A nanobody against the UPF0303 protein mlr5144

We start with a nanobody of 120 residues, modelled with its CDR2 loop lying against helices and loops of the UPF0303 protein mlr5144 from Mesorhizobium japonicum.

The starting binder: ELQLVESGGGLVQAGGSLTVSCAASGRSISRTTMGWSRQAPGKERELVAGIREAGYTSYADTVKGRFTISRDNAKNTLYLQMNSLKPEDTAMYYCAAPRGDGSYEEYAYWGQGTQVTVSG

The target: MAVADDIALIRKQEEVLVFPAFDEAVAFKIGSAIRARAIAENLPIIVDIRLWDRPLFYAAMPGSNASNPDWARRKINVVRRFLRSTYRMVLEQQRPDRAFKIGEGLDVSDYVLAGGGFPVTVKGAGVIGVIAVSGLPEREDHGVVIDALCDHLGIDKRGLVLASEAE

The two are predicted to dock like this:
């Protein structure tokens, strides 16, 4: 499976998974759905949903730890800087680690190349916030968000969800 | 607990080739990010190649086009094939894995390393 195919699919996710409106009630609904799935599947994740100026929803599941909110913070910073999902950035940057190139002002202490951050895009307003998940392998962190957005927006997952890479 | 054991290092002439291996035990590496780093005497550790859970590979500019990272999921083993070797490639080579099952974490586990020496 070529990396270009995954990038194209993620770009489609970003175009399609767009909200007509986004507020505290929407964040609670999506966050609660992710939390409910995490309970059912024993996922050791955290969920952080926020607008650029304030948080709207946070949940931490059994098995998560203090490193997870720091990873989420760094993923959120990447989404704010680039207005793209973090997993798309991972695939586009093609770094052997999780850091942007030295000298670009994007130090790994504040910016991390790891999947699981996804822009909250509102029609007519652009990207106003982020949904971040931390605690699983990066492709799965990304997938948790995509599944929840598809369910919330009533969008068919077939042809929009990344393959597991058959590994 | 994850354990990493590197092997395959040795002495090779400049322009030659060598493959180093990293046998992993205690945890599957098939769904995680893995990497190769190297450290020459008196220098900082340098991450030279990475492979993501989806199988996508990336390289430092200093080795791109000469080194190939690969993973055999059935053997739970990571490889680094090094071609067109230069004296500057002389270093202790370590494979690296993140802590726990999460591939998003910084690399936290390294093996004991395998020495690669390139003579001119």
């Amino acid at each position: 499976m070529a990396v270009a195919d995954d990038i194209a699919l993620i770009r489609k996710q970003e175009e399609v998974l767009v909200f007509p409106a986004f507020d505290e009630a929407v964040a609670f609904k999506i966050g609660s759905a992710i939390r409910a799935r995490a309970i059912a599947e024993n996922l050791p994740i955290i969920v952080d949903i926020r607008l650029w100026d304030r948080p709207l929803f946070y949940a931490a599941m059994p098995g998560s730890n203090a490193s997870n909110p720091d990873w989420a913070r760094r993923k959120i910073n990447v989404v704010r800087r680039f207005l793209r999902s973090t997993y798309r950035m991972v695939l586009e940057q093609q770094r052997p680690d999780r850091a942007f190139k030295i000298g670009e002002g994007l130090d790994v202490s504040d910016y991390v190349l790891a999947g699981g951050g996804f822009p909250v895009t509102v029609k007519g307003a652009g990207v106003i916030g982020v949904i971040a998940v931390s605690g699983l392998p990066e492709r799965e962190d990304h997938g948790v968000v995509i599944d929840a957005l598809c369910d919330h927006l009533g969008i068919d997952k077939r042809g929009l969800v990344l393959a597991s890479e058959a590994e | 607990e994850l354990q990493l054991v590197e092997s395959g290092g040795g002495l090779v002439q400049a322009g030659g080739s060598l493959t180093v291996s990293c046998a992993a035990s205690g945890r599957s590496i098939s769904r995680t990010t893995m990497g190769w780093s190297r450290q020459a005497p008196g220098k900082e550790r340098e991450l030279v190649a990475g492979i993501r859970e989806a199988g996508y590979t990336s390289y430092a500019d200093t080795v791109k086009g000469r080194f190939t990272i690969s993973r055999d999921n059935a053997k739970n083993t990571l490889y680094l094939q090094m071609n067109s070797l230069k004296p500057e490639d002389t270093a202790m080579y370590y494979c690296a894995a993140p802590r726990g099952d999460g591939s998003y974490e910084e690399y936290a586990y390294w093996g004991q390393g395998t020495q690669v020496t390139v003579s001119g």

Every structure and outcome here is a model's prediction, unverified by experiment. Numbering runs sequentially along each chain, with no antibody scheme.

In CDR2, binder Arg52 forms a salt bridge with target Glu138 and hydrogen bonds to the target backbone at Asp97 and Leu113. Binder Tyr56 rests on target Val3, Asp6 and Leu91, while binder Ser58 follows the target loop from Gln94 to Pro96. From CDR1, Arg31 pairs with target Glu140. Each variant is built on, and compared with, the best design so far, which I call the template.

Looking at glutamate 53 to aspartate with serine 58 to asparagine, the predicted binding verdict is neutral. The pose shifts, and binder Asp53 hydrogen bonds to the backbone of target Glu138, though close to its negative charge. Binder Asn58 lacks serine's bond to the backbone of target Gln94. Gains and losses may cancel, and the template stays.

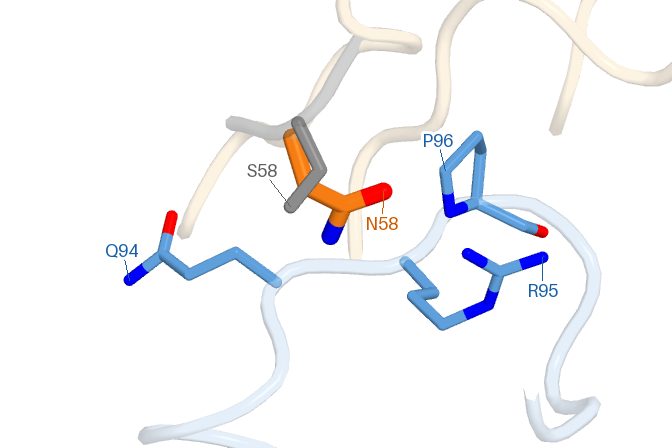
Serine 58 to asparagine, with the old side chain gray, the new one orange, and target Gln94, Arg95 and Pro96 blue. These views use one predicted model apiece and draw its polar contacts as dashes; the text counts only contacts that most of the models share.

The sequence containing arginine 31 to tyrosine and arginine 52 to tyrosine is predicted to bind more loosely. In a shifted pose, the tyrosines find target Glu165, Val90 and Leu91, but the salt bridges to target Glu140 and Glu138 disappear. Neutral rings seem a poor exchange for positive charges beside this acidic patch.

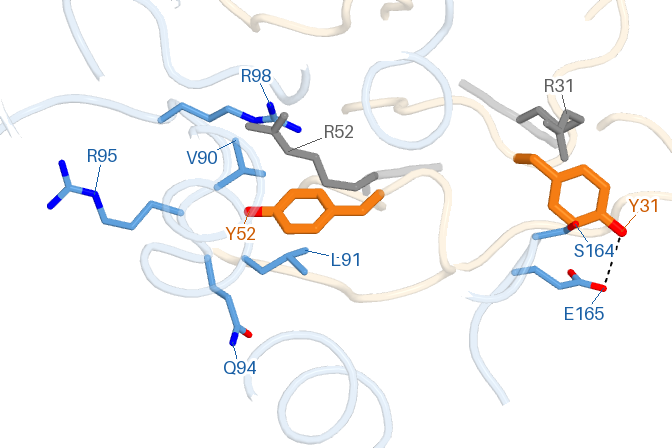
Arginines 31 and 52 to tyrosine, with target Val90, Leu91 and Glu165.

For the variant with serine 103 to asparagine and glutamate 105 to isoleucine, predicted affinity falls sharply. Neither original CDR3 residue holds the target steadily, yet the edited binder can no longer be placed reliably. The contacts don't explain this.

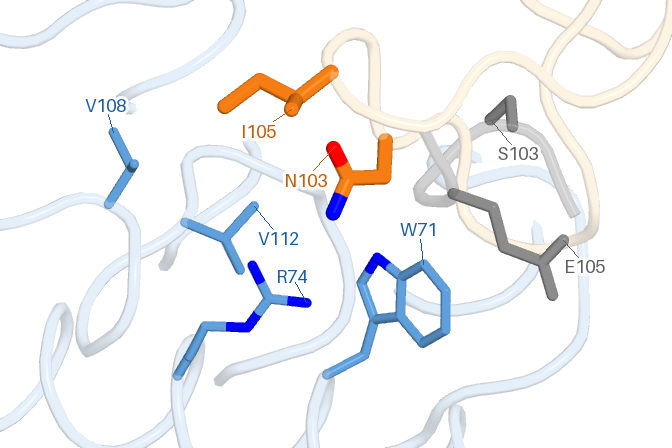
Serine 103 to asparagine and glutamate 105 to isoleucine, the old binder overlaid on the new pose, near target Trp71 and Arg74.

Next, tyrosine 104 to tryptophan is weighed against the template, and its modelled binding is worse. The tyrosine only grazes target Arg98, whereas the larger ring settles on target Leu136 and Pro137. But the binder moves, and its Arg52 and Ser58 lose their hydrogen bonds to the target backbone, which may outweigh the new packing.

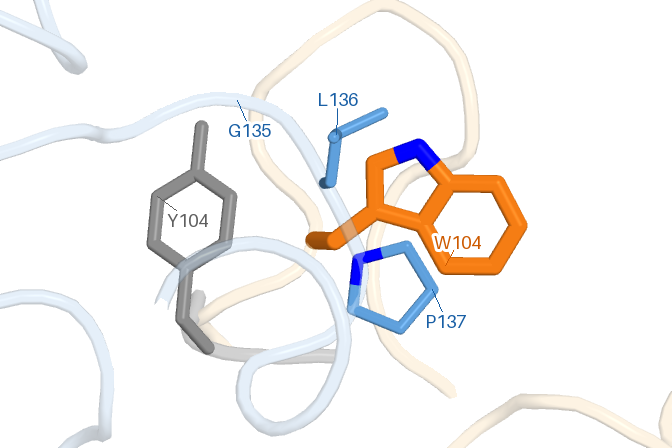
Tyrosine 104 to tryptophan, the old binder overlaid on the new pose, beside target Gly135, Leu136 and Pro137.

What tyrosine 104 to isoleucine does to predicted binding is essentially nothing. The isoleucine brushes target Pro96 in a shifted pose. Two bonds to the target backbone go, perhaps offset by a new one and by a salt bridge from binder Arg31 to target Glu165. The starting design remains the template.

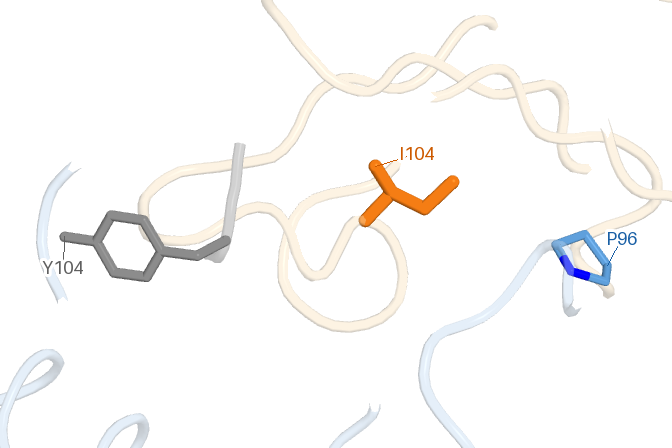
Tyrosine 104 to isoleucine, the old binder overlaid on the new pose, beside target Pro96.

Following serine 58 to asparagine and proline 98 to glutamate, the complex is predicted to be more stable. In CDR3, the proline hardly reaches the target, but binder Glu98 forms a salt bridge with target Arg98, which happens to share its number. Binder Asn58 keeps serine's packing without its hydrogen bond. The charge pair is a plausible reason, though neither edit is tested alone. Both enter the template.

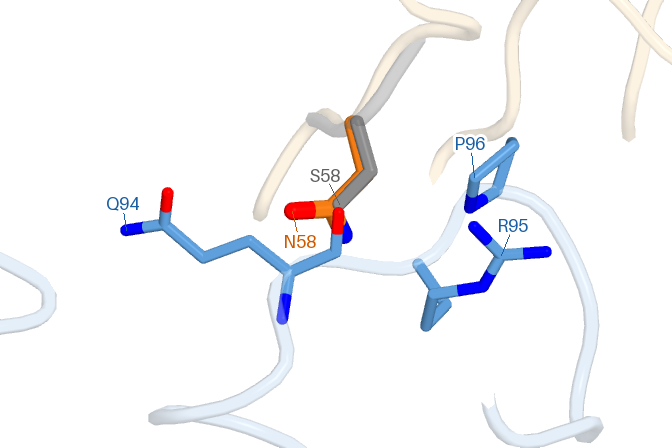
Serine 58 to asparagine, with target Gln94, Arg95 and Pro96.

Looking at tyrosine 104 to leucine, the computed verdict is unfavorable. A glancing contact with target Trp71 becomes one with target Pro96. The binder shifts and its Arg31 loses the salt bridge to target Glu140, so the cost may arise away from the edit.

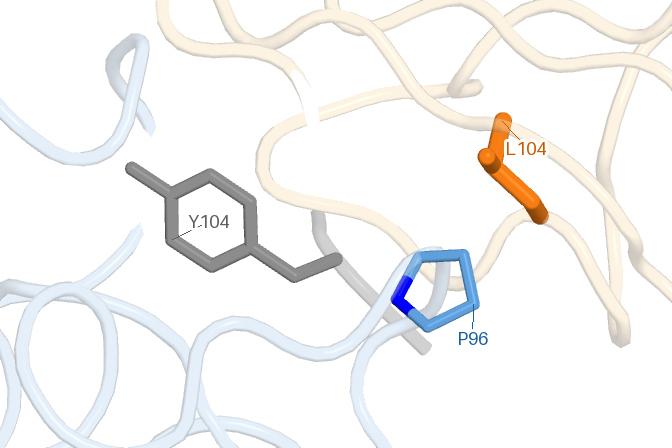
Tyrosine 104 to leucine, the old binder overlaid on the new pose, beside target Pro96.

The sequence containing tyrosine 104 to alanine is expected to bind about as tightly as the template. Alanine nestles against target Trp71 and Arg98, and its backbone hydrogen bonds to that tryptophan. The tyrosine ring appears dispensable here, but the edit isn't kept.

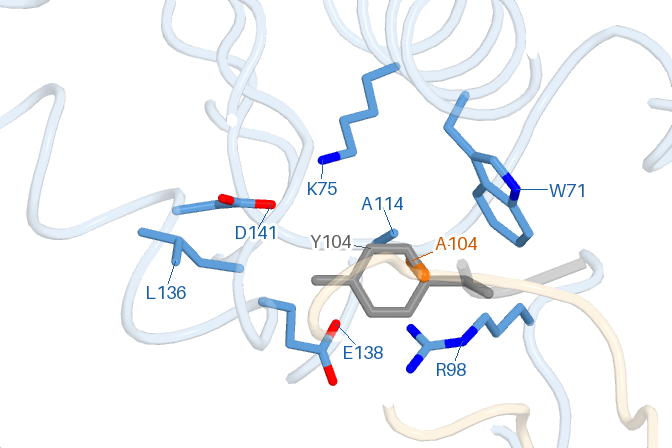
Tyrosine 104 to alanine, with target Trp71, Lys75 and Arg98.

For the arginine 52 to aspartate variant, predicted affinity drops steeply, and no dependable pose emerges. The arginine reaches target Val90, two backbone groups and Glu138. Aspartate is probably too short for that network, and its charge would repel the glutamate.

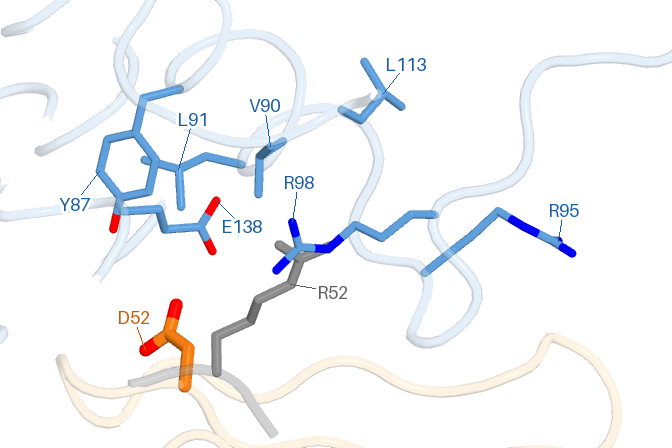
Arginine 52 to aspartate, with target Val90, Arg98, Leu113 and Glu138.

Set against the template, glycine 50 to isoleucine with tyrosine 107 to methionine is predicted to bind worse. Binder Ile50 leans on target Pro96, while binder Met107 finds no lasting partner. Bonds to the target backbone at Leu113 and Glu138 vanish. A branched side chain may disturb CDR2, but either edit could be responsible.

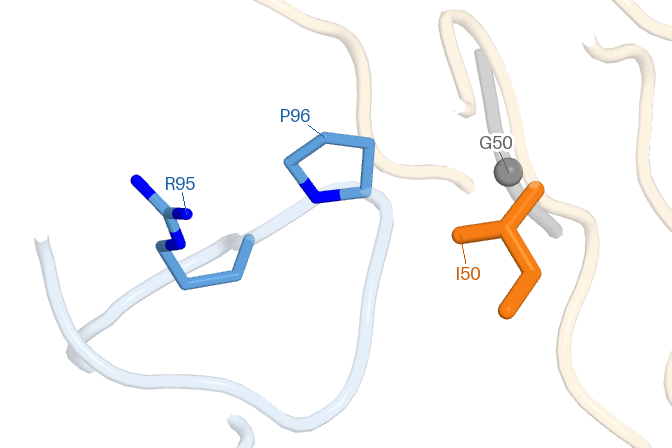
Glycine 50 to isoleucine, with target Arg95 and Pro96.

What serine 30 to histidine with asparagine 58 to histidine does to modelled binding is reduce it. Binder His30 loses serine's faint contact with target Glu165, while binder His58 restores the bond to the backbone of target Gln94. However, binder Glu53 lets go of the target backbone at Glu138 and Arg139, possibly the greater loss.

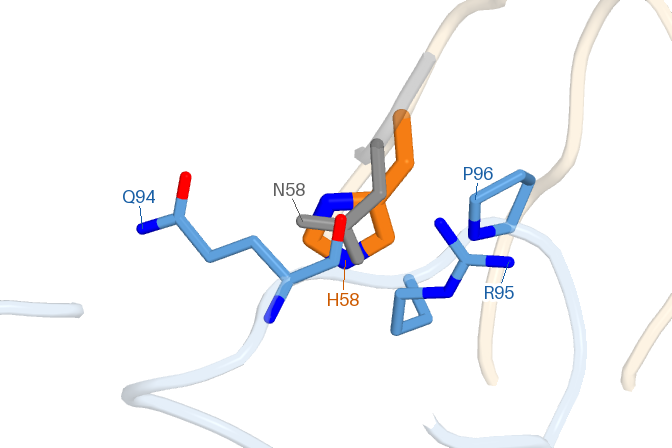
Asparagine 58 to histidine, with target Gln94, Arg95 and Pro96.

Following alanine 54 to threonine and tyrosine 104 to isoleucine, the modelled complex is far less stable, and its pose is uncertain. Binder Ala54 sits against target Arg139, where threonine might not fit. The isoleucine is neutral on the earlier template, which casts suspicion on threonine without isolating it.

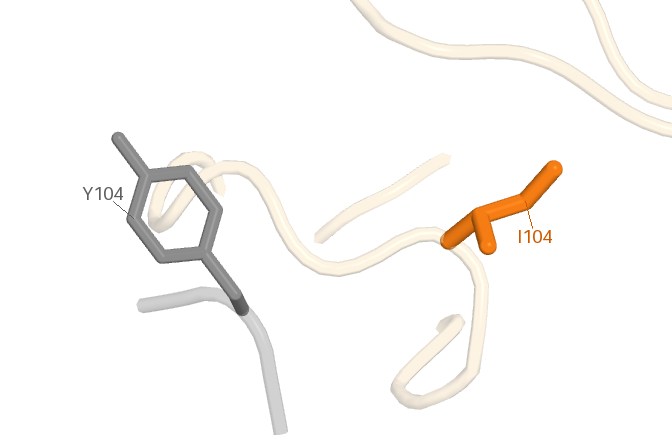
Tyrosine 104 to isoleucine, the old binder overlaid on the new pose, with no target residue near enough to draw.

For the glutamate 105 to phenylalanine variant, predicted affinity rises. Glutamate lies against target Trp71 alone, while the ring also reaches target Lys75, Arg98 and Ala114. An aromatic face likely suits this mix of tryptophan, alanine and the hydrocarbon stems of basic side chains. This single edit joins the template.

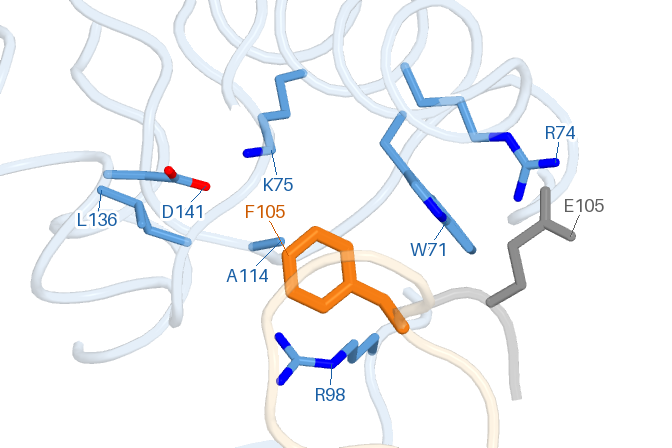
Glutamate 105 to phenylalanine, with target Trp71, Lys75, Arg98 and Ala114.

Compared with that new template, asparagine 58 to glutamine has worse computed binding. The longer amide touches the same three target residues, so local contacts offer no explanation. Farther off, binder Arg31 loses its salt bridge with target Glu140, which may contribute.

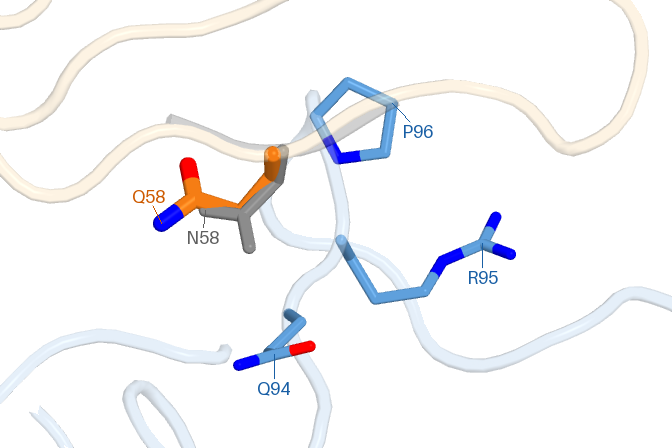
Asparagine 58 to glutamine, with target Gln94, Arg95 and Pro96.

What arginine 52 to glutamate with tyrosine 104 to serine does to predicted binding is reduce it greatly. Binder Ser104 meets target Trp71, but binder Glu52 now faces target Glu138 with a like charge. The pose shifts, and binder Glu98 loses its salt bridge too. Charge reversal is the likely culprit, echoing the aspartate variant.

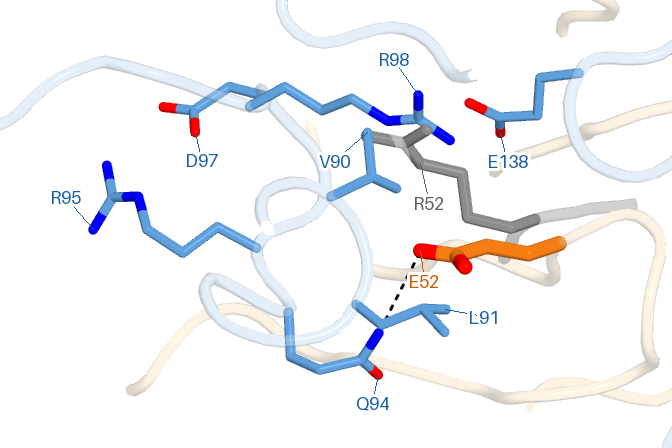
Arginine 52 to glutamate, with target Gln94, Asp97, Arg98 and Glu138.

Following tyrosine 56 to phenylalanine and phenylalanine 105 to tyrosine, the complex is predicted to be about equally stable. Removing one hydroxyl costs binder position 56 its hydrogen bond to target Asp6, while adding one at 105 brings bonds to target Lys75 and Asp141. These may balance, and the template is unchanged.

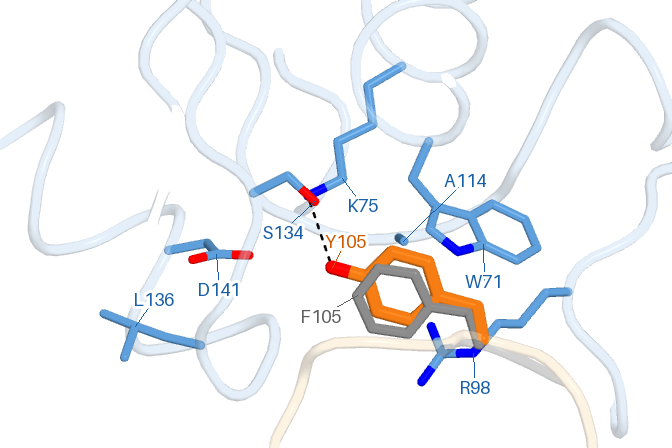
Phenylalanine 105 to tyrosine, with target Trp71, Lys75 and Asp141.

Looking at glycine 50 to methionine with glutamate 53 to aspartate, the predicted verdict is favorable. Where glycine scarcely meets target Pro96, methionine stretches along target Pro96, Asp97 and Arg98, perhaps fitting more easily than branched isoleucine. Binder Asp53 keeps the bonds to the target backbone at Glu138 and Arg139, despite the nearby negative charge. The edits share the credit, and both are kept.

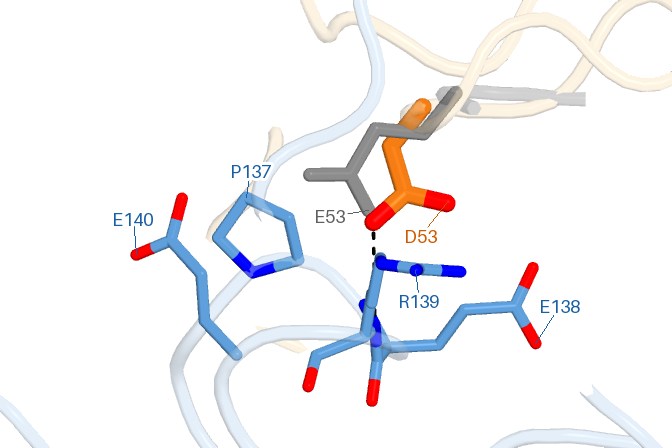
Glutamate 53 to aspartate, with target Pro137, Glu138, Arg139 and Glu140.

That variant is the best overall, with a confidently modelled interface and far better predicted binding than the start. It carries Met50, Asp53, Asn58, Glu98 and Phe105.

Its sequence: ELQLVESGGGLVQAGGSLTVSCAASGRSISRTTMGWSRQAPGKERELVAMIRDAGYTNYADTVKGRFTISRDNAKNTLYLQMNSLKPEDTAMYYCAAERGDGSYFEYAYWGQGTQVTVSG

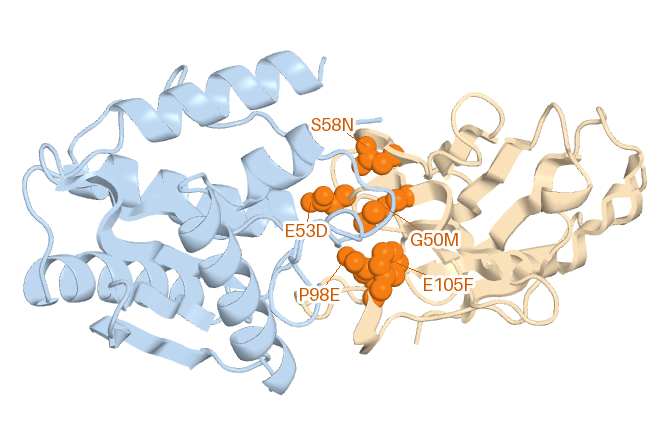
The final complex, target pale blue and binder pale orange, with side chains that differ from the start as orange spheres.

So what does this target want? The predictions favor a binder anchored through CDR2, with arginine at 52 for target Glu138 and the nearby backbone, an acid at 53 to accept backbone hydrogen bonds, and an aromatic ring at 56. As parts of paired edits, they favor flexible methionine at 50 and, in CDR3, glutamate at 98 opposite target Arg98. They also favor an aromatic residue at binder position 105, although its packing around target Trp71 is not among the final model's steady contacts.

The predictions argue most strongly against an acid at binder position 52. More cautiously, they favor keeping 54 small and 58 no larger than asparagine, and avoiding isoleucine at 50 or 105, though most of that evidence comes from paired edits. At 104, no replacement tried improves predicted binding, and several unsettle the pose.